The target is large ribosomal subunit protein bL21, from unclassified Chloroflexota.

Target sequence: MYAIVESGGKQYKAVPGTTIEVDRLLIEEGAEINLDRVLLVSDGEEVQVGTPTVDGTTVKATVVEHFKGRKIIVFKYKAKERYRRKQGHRQQYTRLQIDEISVK

Starting minibinder: GEESEEEEAEEIASDLRVIRKILKVLARQMAEGGDDNPETIEQLFRLLQFILQELIDLLAEAEDQ

Co-folded model of the target and the binder:
Amino acid sequence: MYAIVESGGKQYKAVPGTTIEVDRLLIEEGAEINLDRVLLVSDGEEVQVGTPTVDGTTVKATVVEHFKGRKIIVFKYKAKERYRRKQGHRQQYTRLQIDEISVK
Amino acid sequence: GEESEEEEAEEIASDLRVIRKILKVLARQMAEGGDDNPETIEQLFRLLQFILQELIDLLAEAEDQ
């Protein structure tokens, strides 16, 4: 059984007992939250598809930690320029422990 | 192992069933026409893209075995 949830305009597969890494949420470590933007639920036999969300369904999760991803180089190139501009960026993430999918 | 390959095949089959369901719902939403809910249509396309990408990744791993 799993659900697909939306966070920050992105989709994630939520399986009870696993973790997902979403774009940073302003929620403290150890907090329990409900992800209520559930787009799809599959129990292996039946699939419920949201229009836009699956009503009466929530995904219970716990904030494990916040972290930064790999450093990426944002490279901007200008033709005929003798220098190149580099910008370092590390996307911030929140790791969520998926505890339970509640379907009413 | 060969048991791993059977599990990947079932995951592929499961993703195909999900894609079929998404397409059915999308087709119904578009056919009913009188619903001015572009958010629903957009979300269904995003959901389809998500599952399709998962399927593409599974197929790529299956070919490597």

All structures and binding effects described here are predicted by computation, and none has been measured in a laboratory.

## Round 1

Could the binder substitutions V18S and T40L weaken the interaction with the target?

Prediction: Unlikely; it should stay similar. In the binder's first helix, V18 rests against target L40 and V47. Serine keeps V47 but trades the L40 contact for a hydrogen bond to target Y2. In the second helix, leucine meets target T51 as threonine does, and binder Q43 gains a hydrogen bond to the target's P52 backbone. Gains and losses may cancel, and the starting design remains the parent sequence.

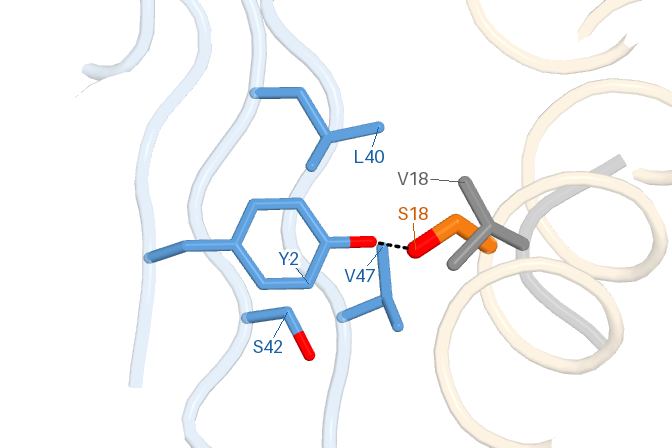
V18S beside target Y2, L40, S42 and V47, with the old side chain gray, the new one orange and target residues blue. Each close-up shows one of several predicted models, with close polar atoms joined by dashes; the description keeps to bonds found in a majority of the models.

## Round 2

How would you describe the impact of L44N on binding?

Prediction: Negative, most likely. Position 44, in the second helix, only grazes target V49 and G50 with either side chain, so contacts do not explain the loss. Asparagine is polar and a poorer helix former than leucine, which may unsettle the binder itself.

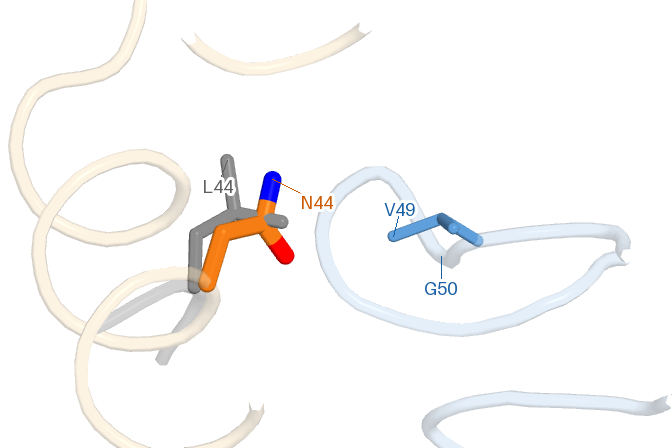
L44N near target V49 and G50.

## Round 3

Say whether S14E with E39R raises binding.

Prediction: It doesn't; binding is flat. S14, in the first helix, has no stable partner, while the longer glutamate hydrogen-bonds to target S42. In the second helix, E39R removes a salt bridge with target R37. One change may offset the other, or both may matter little.

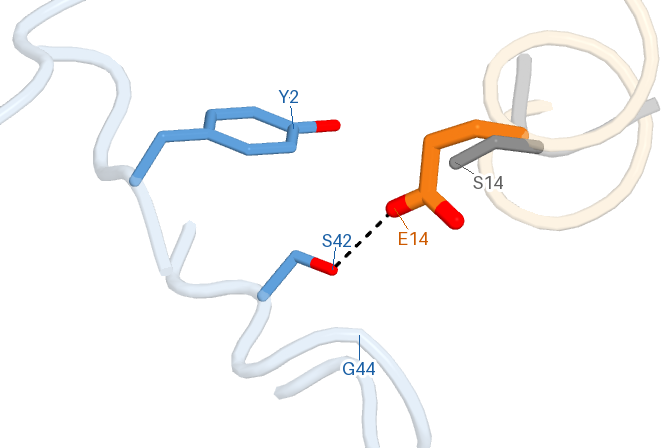
S14E beside target Y2, S42 and G44.

## Round 4

Is the E54D variant an improvement over the parent sequence for binding the target?

Prediction: No, it's on par. E54, in the second helix, forms a salt bridge with target K13. Aspartate is one carbon shorter but has the same charge and keeps the bridge, which probably explains the even result.

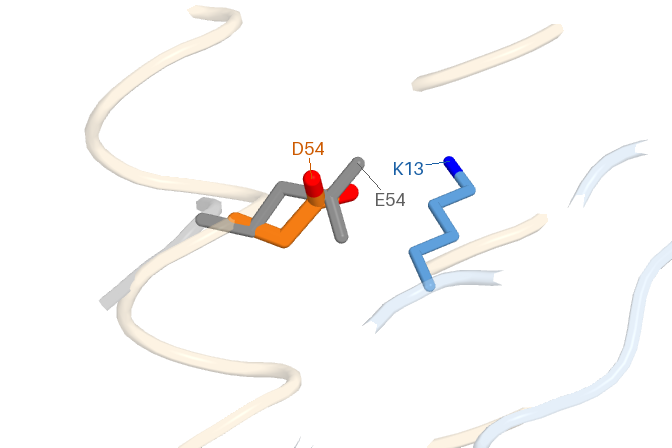
E54D beside target K13.

## Round 5

Could you tell me whether K21R, E39R, L44D and E54Y together improve affinity for the target?

Prediction: No, affinity drops sharply. The variant cannot be placed reliably on the target, so its contacts are unknown. In the parent sequence, K21 lies against target V47 and V49, while E39 and E54 pair with target R37 and K13. Removing both acids and putting a charge at hydrophobic position 44 could each contribute.

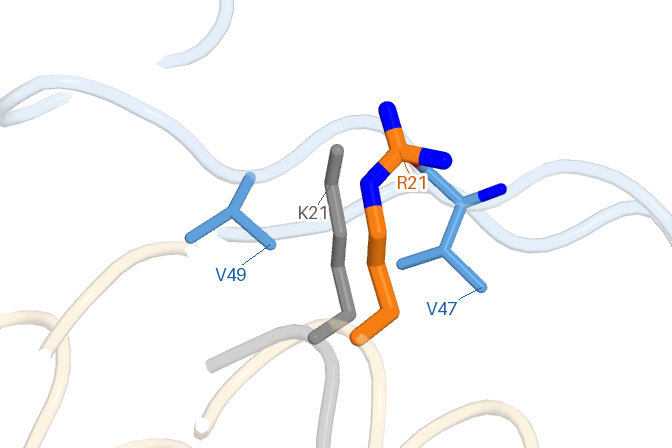
K21R with target V47 and V49.

## Round 6

Does the variant with S14E and E54D represent an improvement in binding?

Prediction: No; binding is neither better nor worse. E14 adds a hydrogen bond to target S42 and leans on target Y2, but D54 now only brushes target K13. The new contacts may just compensate for the lost salt bridge.

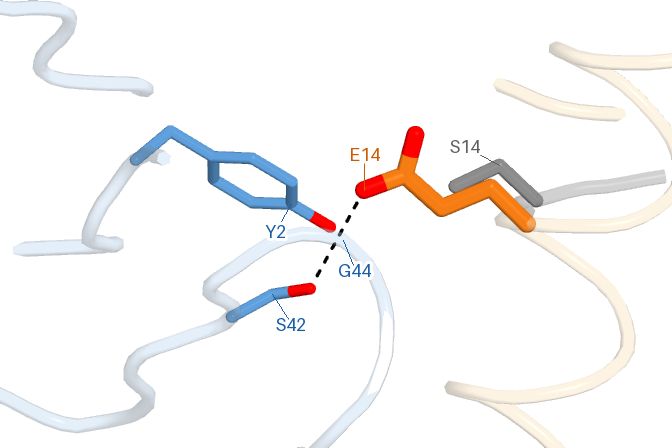
S14E with target Y2, S42 and G44.

## Round 7

Could R17Y with L44P weaken the interaction with the target?

Prediction: Yes, it likely weakens it. R17, in the first helix, scarcely reaches target G44, whereas tyrosine settles against target V47. P44 has no lasting target contact, binder K21 loses target V49, and binder T40 loses target T51. Proline lacks the backbone hydrogen a helix needs, making distortion a plausible cause, though the two substitutions are not separated.

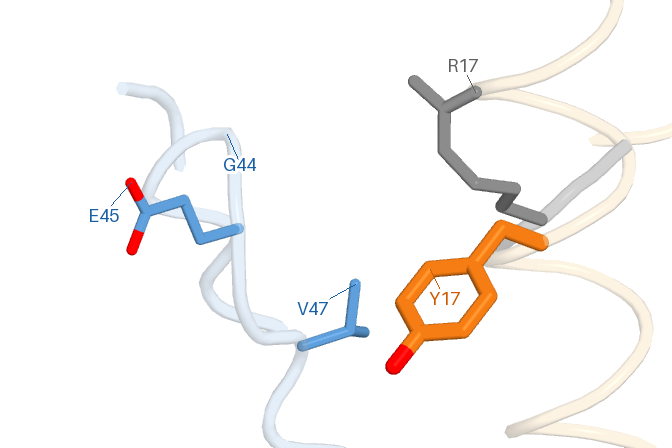
R17Y near target G44, E45 and V47.

## Round 8

How would you describe the impact of E8L on binding?

Prediction: Positive, most likely. Position 8 lies early in the first helix, and neither residue makes steady contact with the target, so the interface offers no explanation. Leucine might stabilize the helix by easing repulsion in a glutamate-rich stretch. E8L joins the parent sequence.

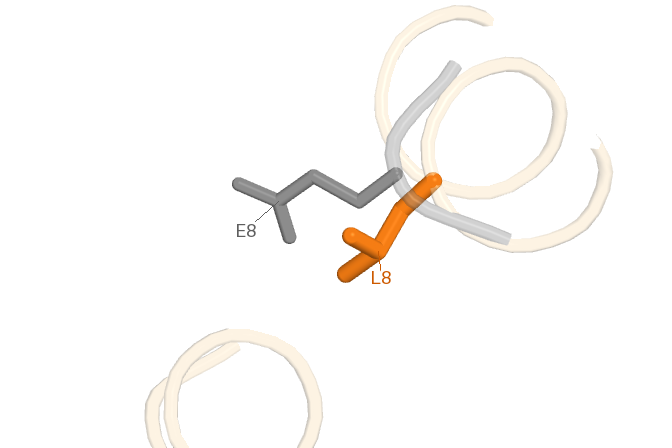
E8L, with no target residue close enough to be drawn.

## Round 9

Say whether L47I with E54A raises binding.

Prediction: It doesn't; it lowers it greatly. L47, in the second helix, covers the hydrophobic target strand residues I4, L39 and L40. Isoleucine, which branches closer to the backbone, keeps only L39. Alanine at 54 also gives up the salt bridge with target K13, so either loss could be responsible.

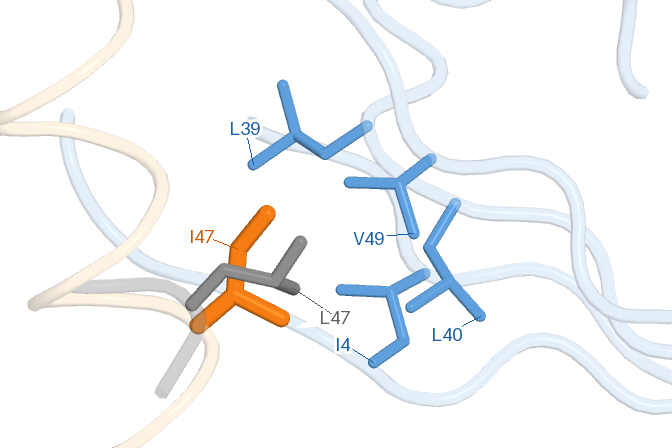
L47I beside target I4, L39, L40 and V49.

## Round 10

Is the variant with S14E and I51V an improvement over the parent sequence for binding the target?

Prediction: Yes, an improvement. Unlike serine, E14 hydrogen-bonds to target Y2 and S42 and rests against Y2. In the second helix, shrinking I51 to valine loosens its contact with target I4. The added polar contacts are a plausible source of the gain, but S14E brings no net benefit in its earlier pairings, so credit belongs to the combination. Both substitutions are carried forward.

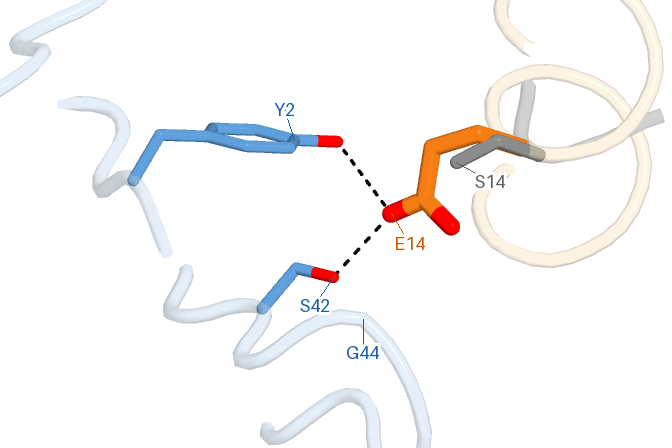
S14E next to target Y2, S42 and G44.

## Round 11

Could you tell me whether V51E improves this binder's affinity for the target?

Prediction: No, affinity drops steeply. V51 lightly touches target I4. Glutamate instead hydrogen-bonds to target Y2, while binder E14 loses both its bond and its packing with that tyrosine. The new acid seems to displace an existing partner, and a charge beside hydrophobic target I4 and L40 is probably costly to bury.

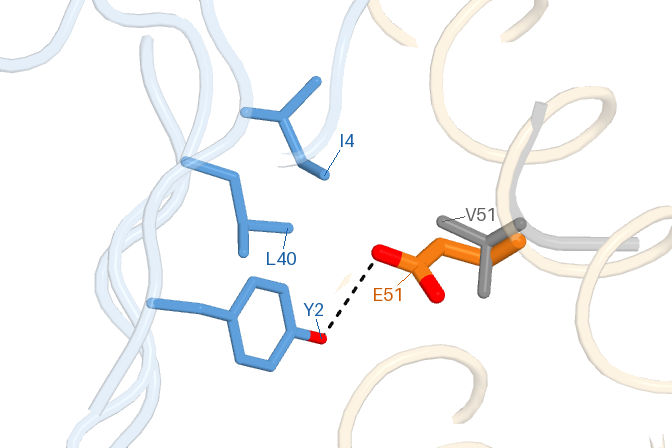
V51E near target Y2, I4 and L40.

## Round 12

Does the variant with V18I, V25Q, L44M and L47I represent an improvement in binding?

Prediction: No, a large regression. I18 adds target Y2 and S42 to valine's contacts, Q25 still meets target V49, M44 moves closer to V49, and I47 retains all of leucine's partners. However, binder E14 loses its hydrogen bond to Y2, and binder K21 and I22 lose V49. The new side chains may crowd out their neighbors, though no single culprit is established.

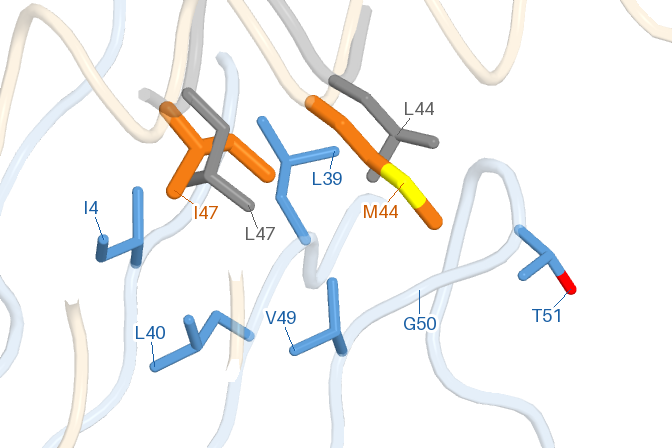
L47I and L44M with target I4, L39, L40, V49, G50 and T51.

## Round 13

Could E54D weaken the current parent sequence's interaction with the target?

Prediction: Yes, it likely weakens it. The salt bridge with target K13 fades to a faint contact, and binder E14 loses its hydrogen bond to target Y2. The same substitution is neutral in round 4, suggesting that the shorter acid's reach depends on how the rest of the binder sits.

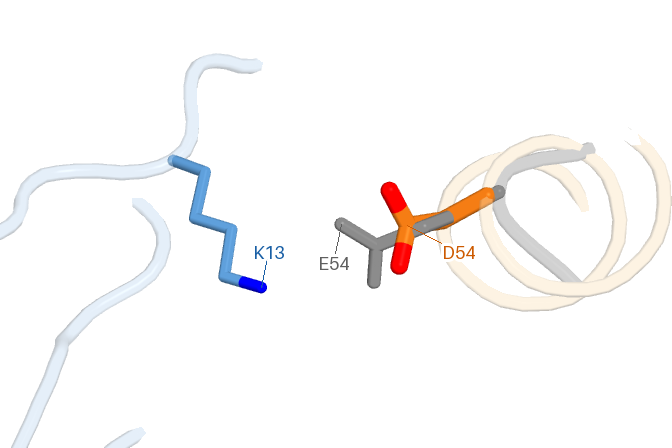
E54D near target K13.

## Round 14

How would you describe the impact of E11D, V18S, P38E and E54D together on binding?

Prediction: Positive, most likely. Positions 11 and 38 have no steady target contact before or after. S18 exchanges packing on target L40 for a hydrogen bond to target Y2, and D54 both lies against target K13 and keeps the salt bridge.

Binder D15 gains a hydrogen bond to Y2 as E14 loses its own, and E14 now rests on target S42 and bonds to the target's G44 backbone. This rearranged polar network may explain the gain, but no substitution earns individual credit. All four enter the parent sequence.

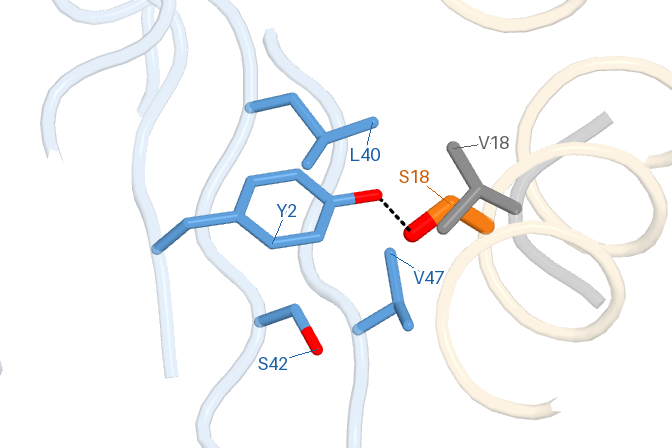
V18S with target Y2, L40, S42 and V47.

## Round 15

Say whether R17V with F50L raises binding.

Prediction: It doesn't; it lowers it substantially. F50, in the second helix, spans target I4, Q11, Y12 and K13, while leucine reaches only I4 and Q11. V17 touches target V47 but cannot replace arginine's hydrogen bond to the target's G44 backbone. Binder E14 and I22 also lose packing on target S42 and V49, respectively. Both substitutions may contribute.

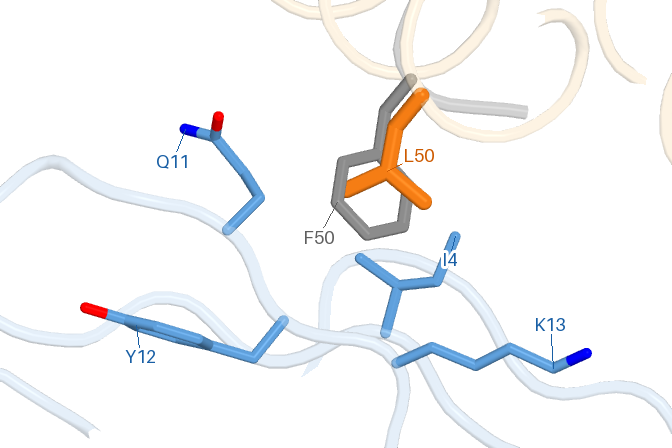
F50L beside target I4, Q11, Y12 and K13.

## Round 16

Is the T40L variant an improvement over the parent sequence for binding the target?

Prediction: No, it's a big step backward. T40 sits against target loop residue T51, but the leucine variant has no dependable binding orientation from which to read contacts. Leucine is tolerated here in round 1, so size alone is not the explanation; this parent sequence may be less able to accommodate it.

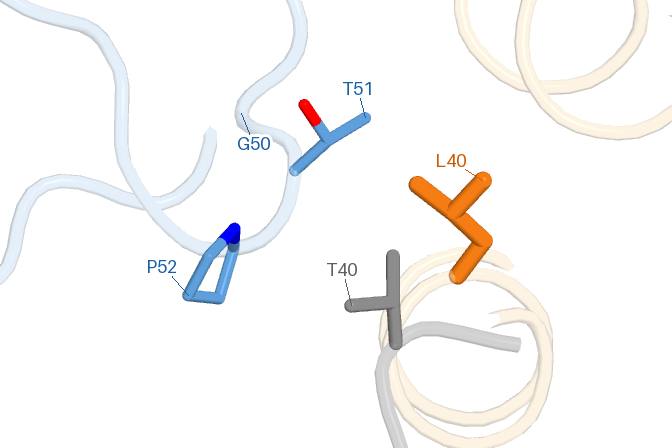
T40L, with the variant laid onto the parent sequence's pose, near target G50, T51 and P52.

## Round 17

Could you tell me whether R17I, K21M, Q29R and D54N together improve affinity for the target?

Prediction: No, affinity drops markedly. M21 preserves contact with target V47 and V49, and R29 adds a hydrogen bond to glutamine's existing partner, target T51. But I17 loses the bond to the target's G44 backbone, uncharged N54 cannot form a salt bridge with target K13, and binder E14 lets go of target Y2 and S42. These losses probably outweigh the new bond.

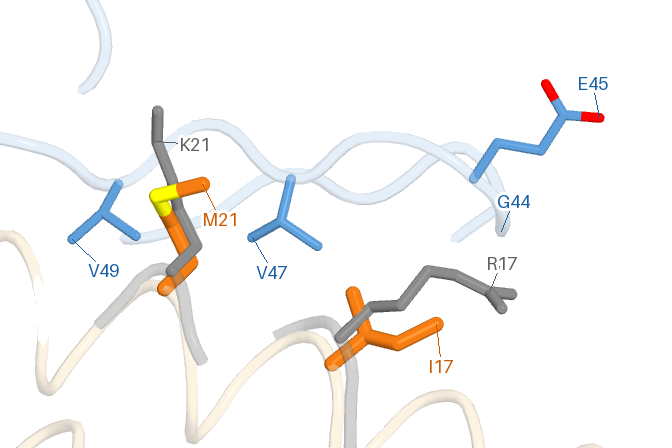
K21M and R17I near target G44, E45, V47 and V49.

## Round 18

Does the F50A variant represent an improvement in binding to the target?

Prediction: No, a severe regression. Alanine retains only target Q11, abandoning I4, Y12 and K13. This lone substitution isolates position 50 and, in line with round 15, suggests that the broad aromatic ring supplies coverage that smaller side chains cannot.

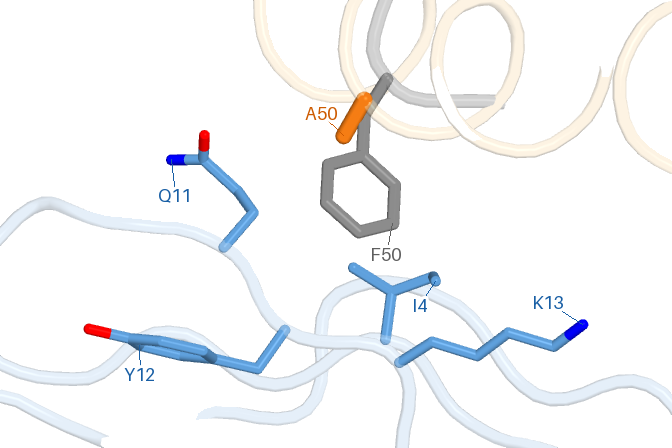
F50A with target I4, Q11, Y12 and K13.

## Round 19

Could A27G with E42R weaken the interaction with the target?

Prediction: Unlikely; it should stay similar. Neither position 27 in the first helix nor position 42 in the second makes steady target contact, before or after, which may be why the changes are tolerated. The parent sequence is retained.

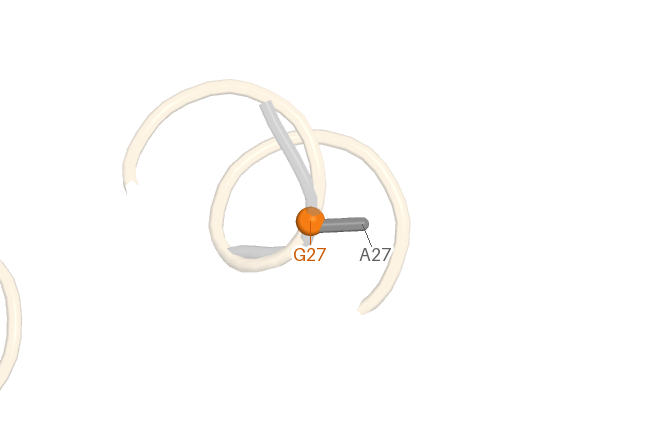
A27G, with no target residue near enough to be drawn.

## What this target wants from a binder

The best design comes from round 14 and carries E8L, E11D, S14E, V18S, P38E, I51V and E54D. It is predicted to bind far better than the starting design, with a confidently modelled interface.

Final sequence: GEESEEELAEDIAEDLRSIRKILKVLARQMAEGGDDNEETIEQLFRLLQFVLQDLIDLLAEAEDQ

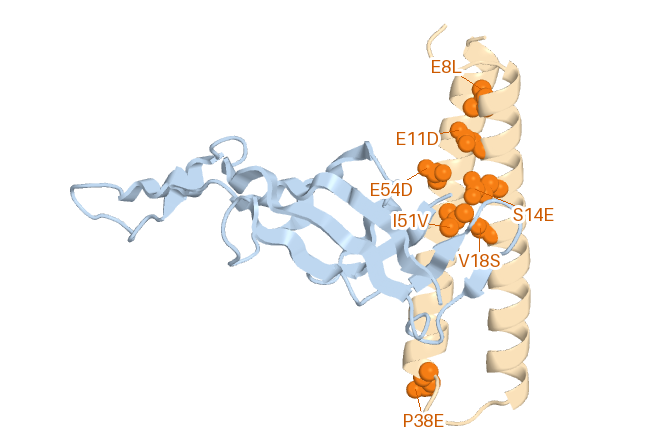
The whole final complex, with the target pale blue, the binder pale orange and side chains that differ from the start shown as orange spheres.

The predictions favor hydrophobic coverage of the target's strands. Binder F50 supplies a large ring across target I4, Q11, Y12 and K13, while L47 covers target I4, L39 and L40. Binder I22, V25 and the long chain of K21 meet the patch formed by target L40, V47 and V49. At the edge, binder Q29 and T40 rest on target T51, and binder Q43 on target L39 and P52.

Around this core, the predictions favor polar partners. Binder E14 engages target S42 and the M1 and G44 backbones, binder D15 and S18 hydrogen-bond to target Y2, and binder R17 bonds to the G44 backbone. Binder position 54 appears to want an acid that reaches target K13, with aspartate's success depending on context.

The predictions argue against shrinking binder F50, placing an acid at 51, putting asparagine at 44, or using leucine at 40 in the final design. Isoleucine at 47, aspartate or proline at 44, and uncharged residues at 17 or 54 are also suspect, although each appears only alongside other substitutions.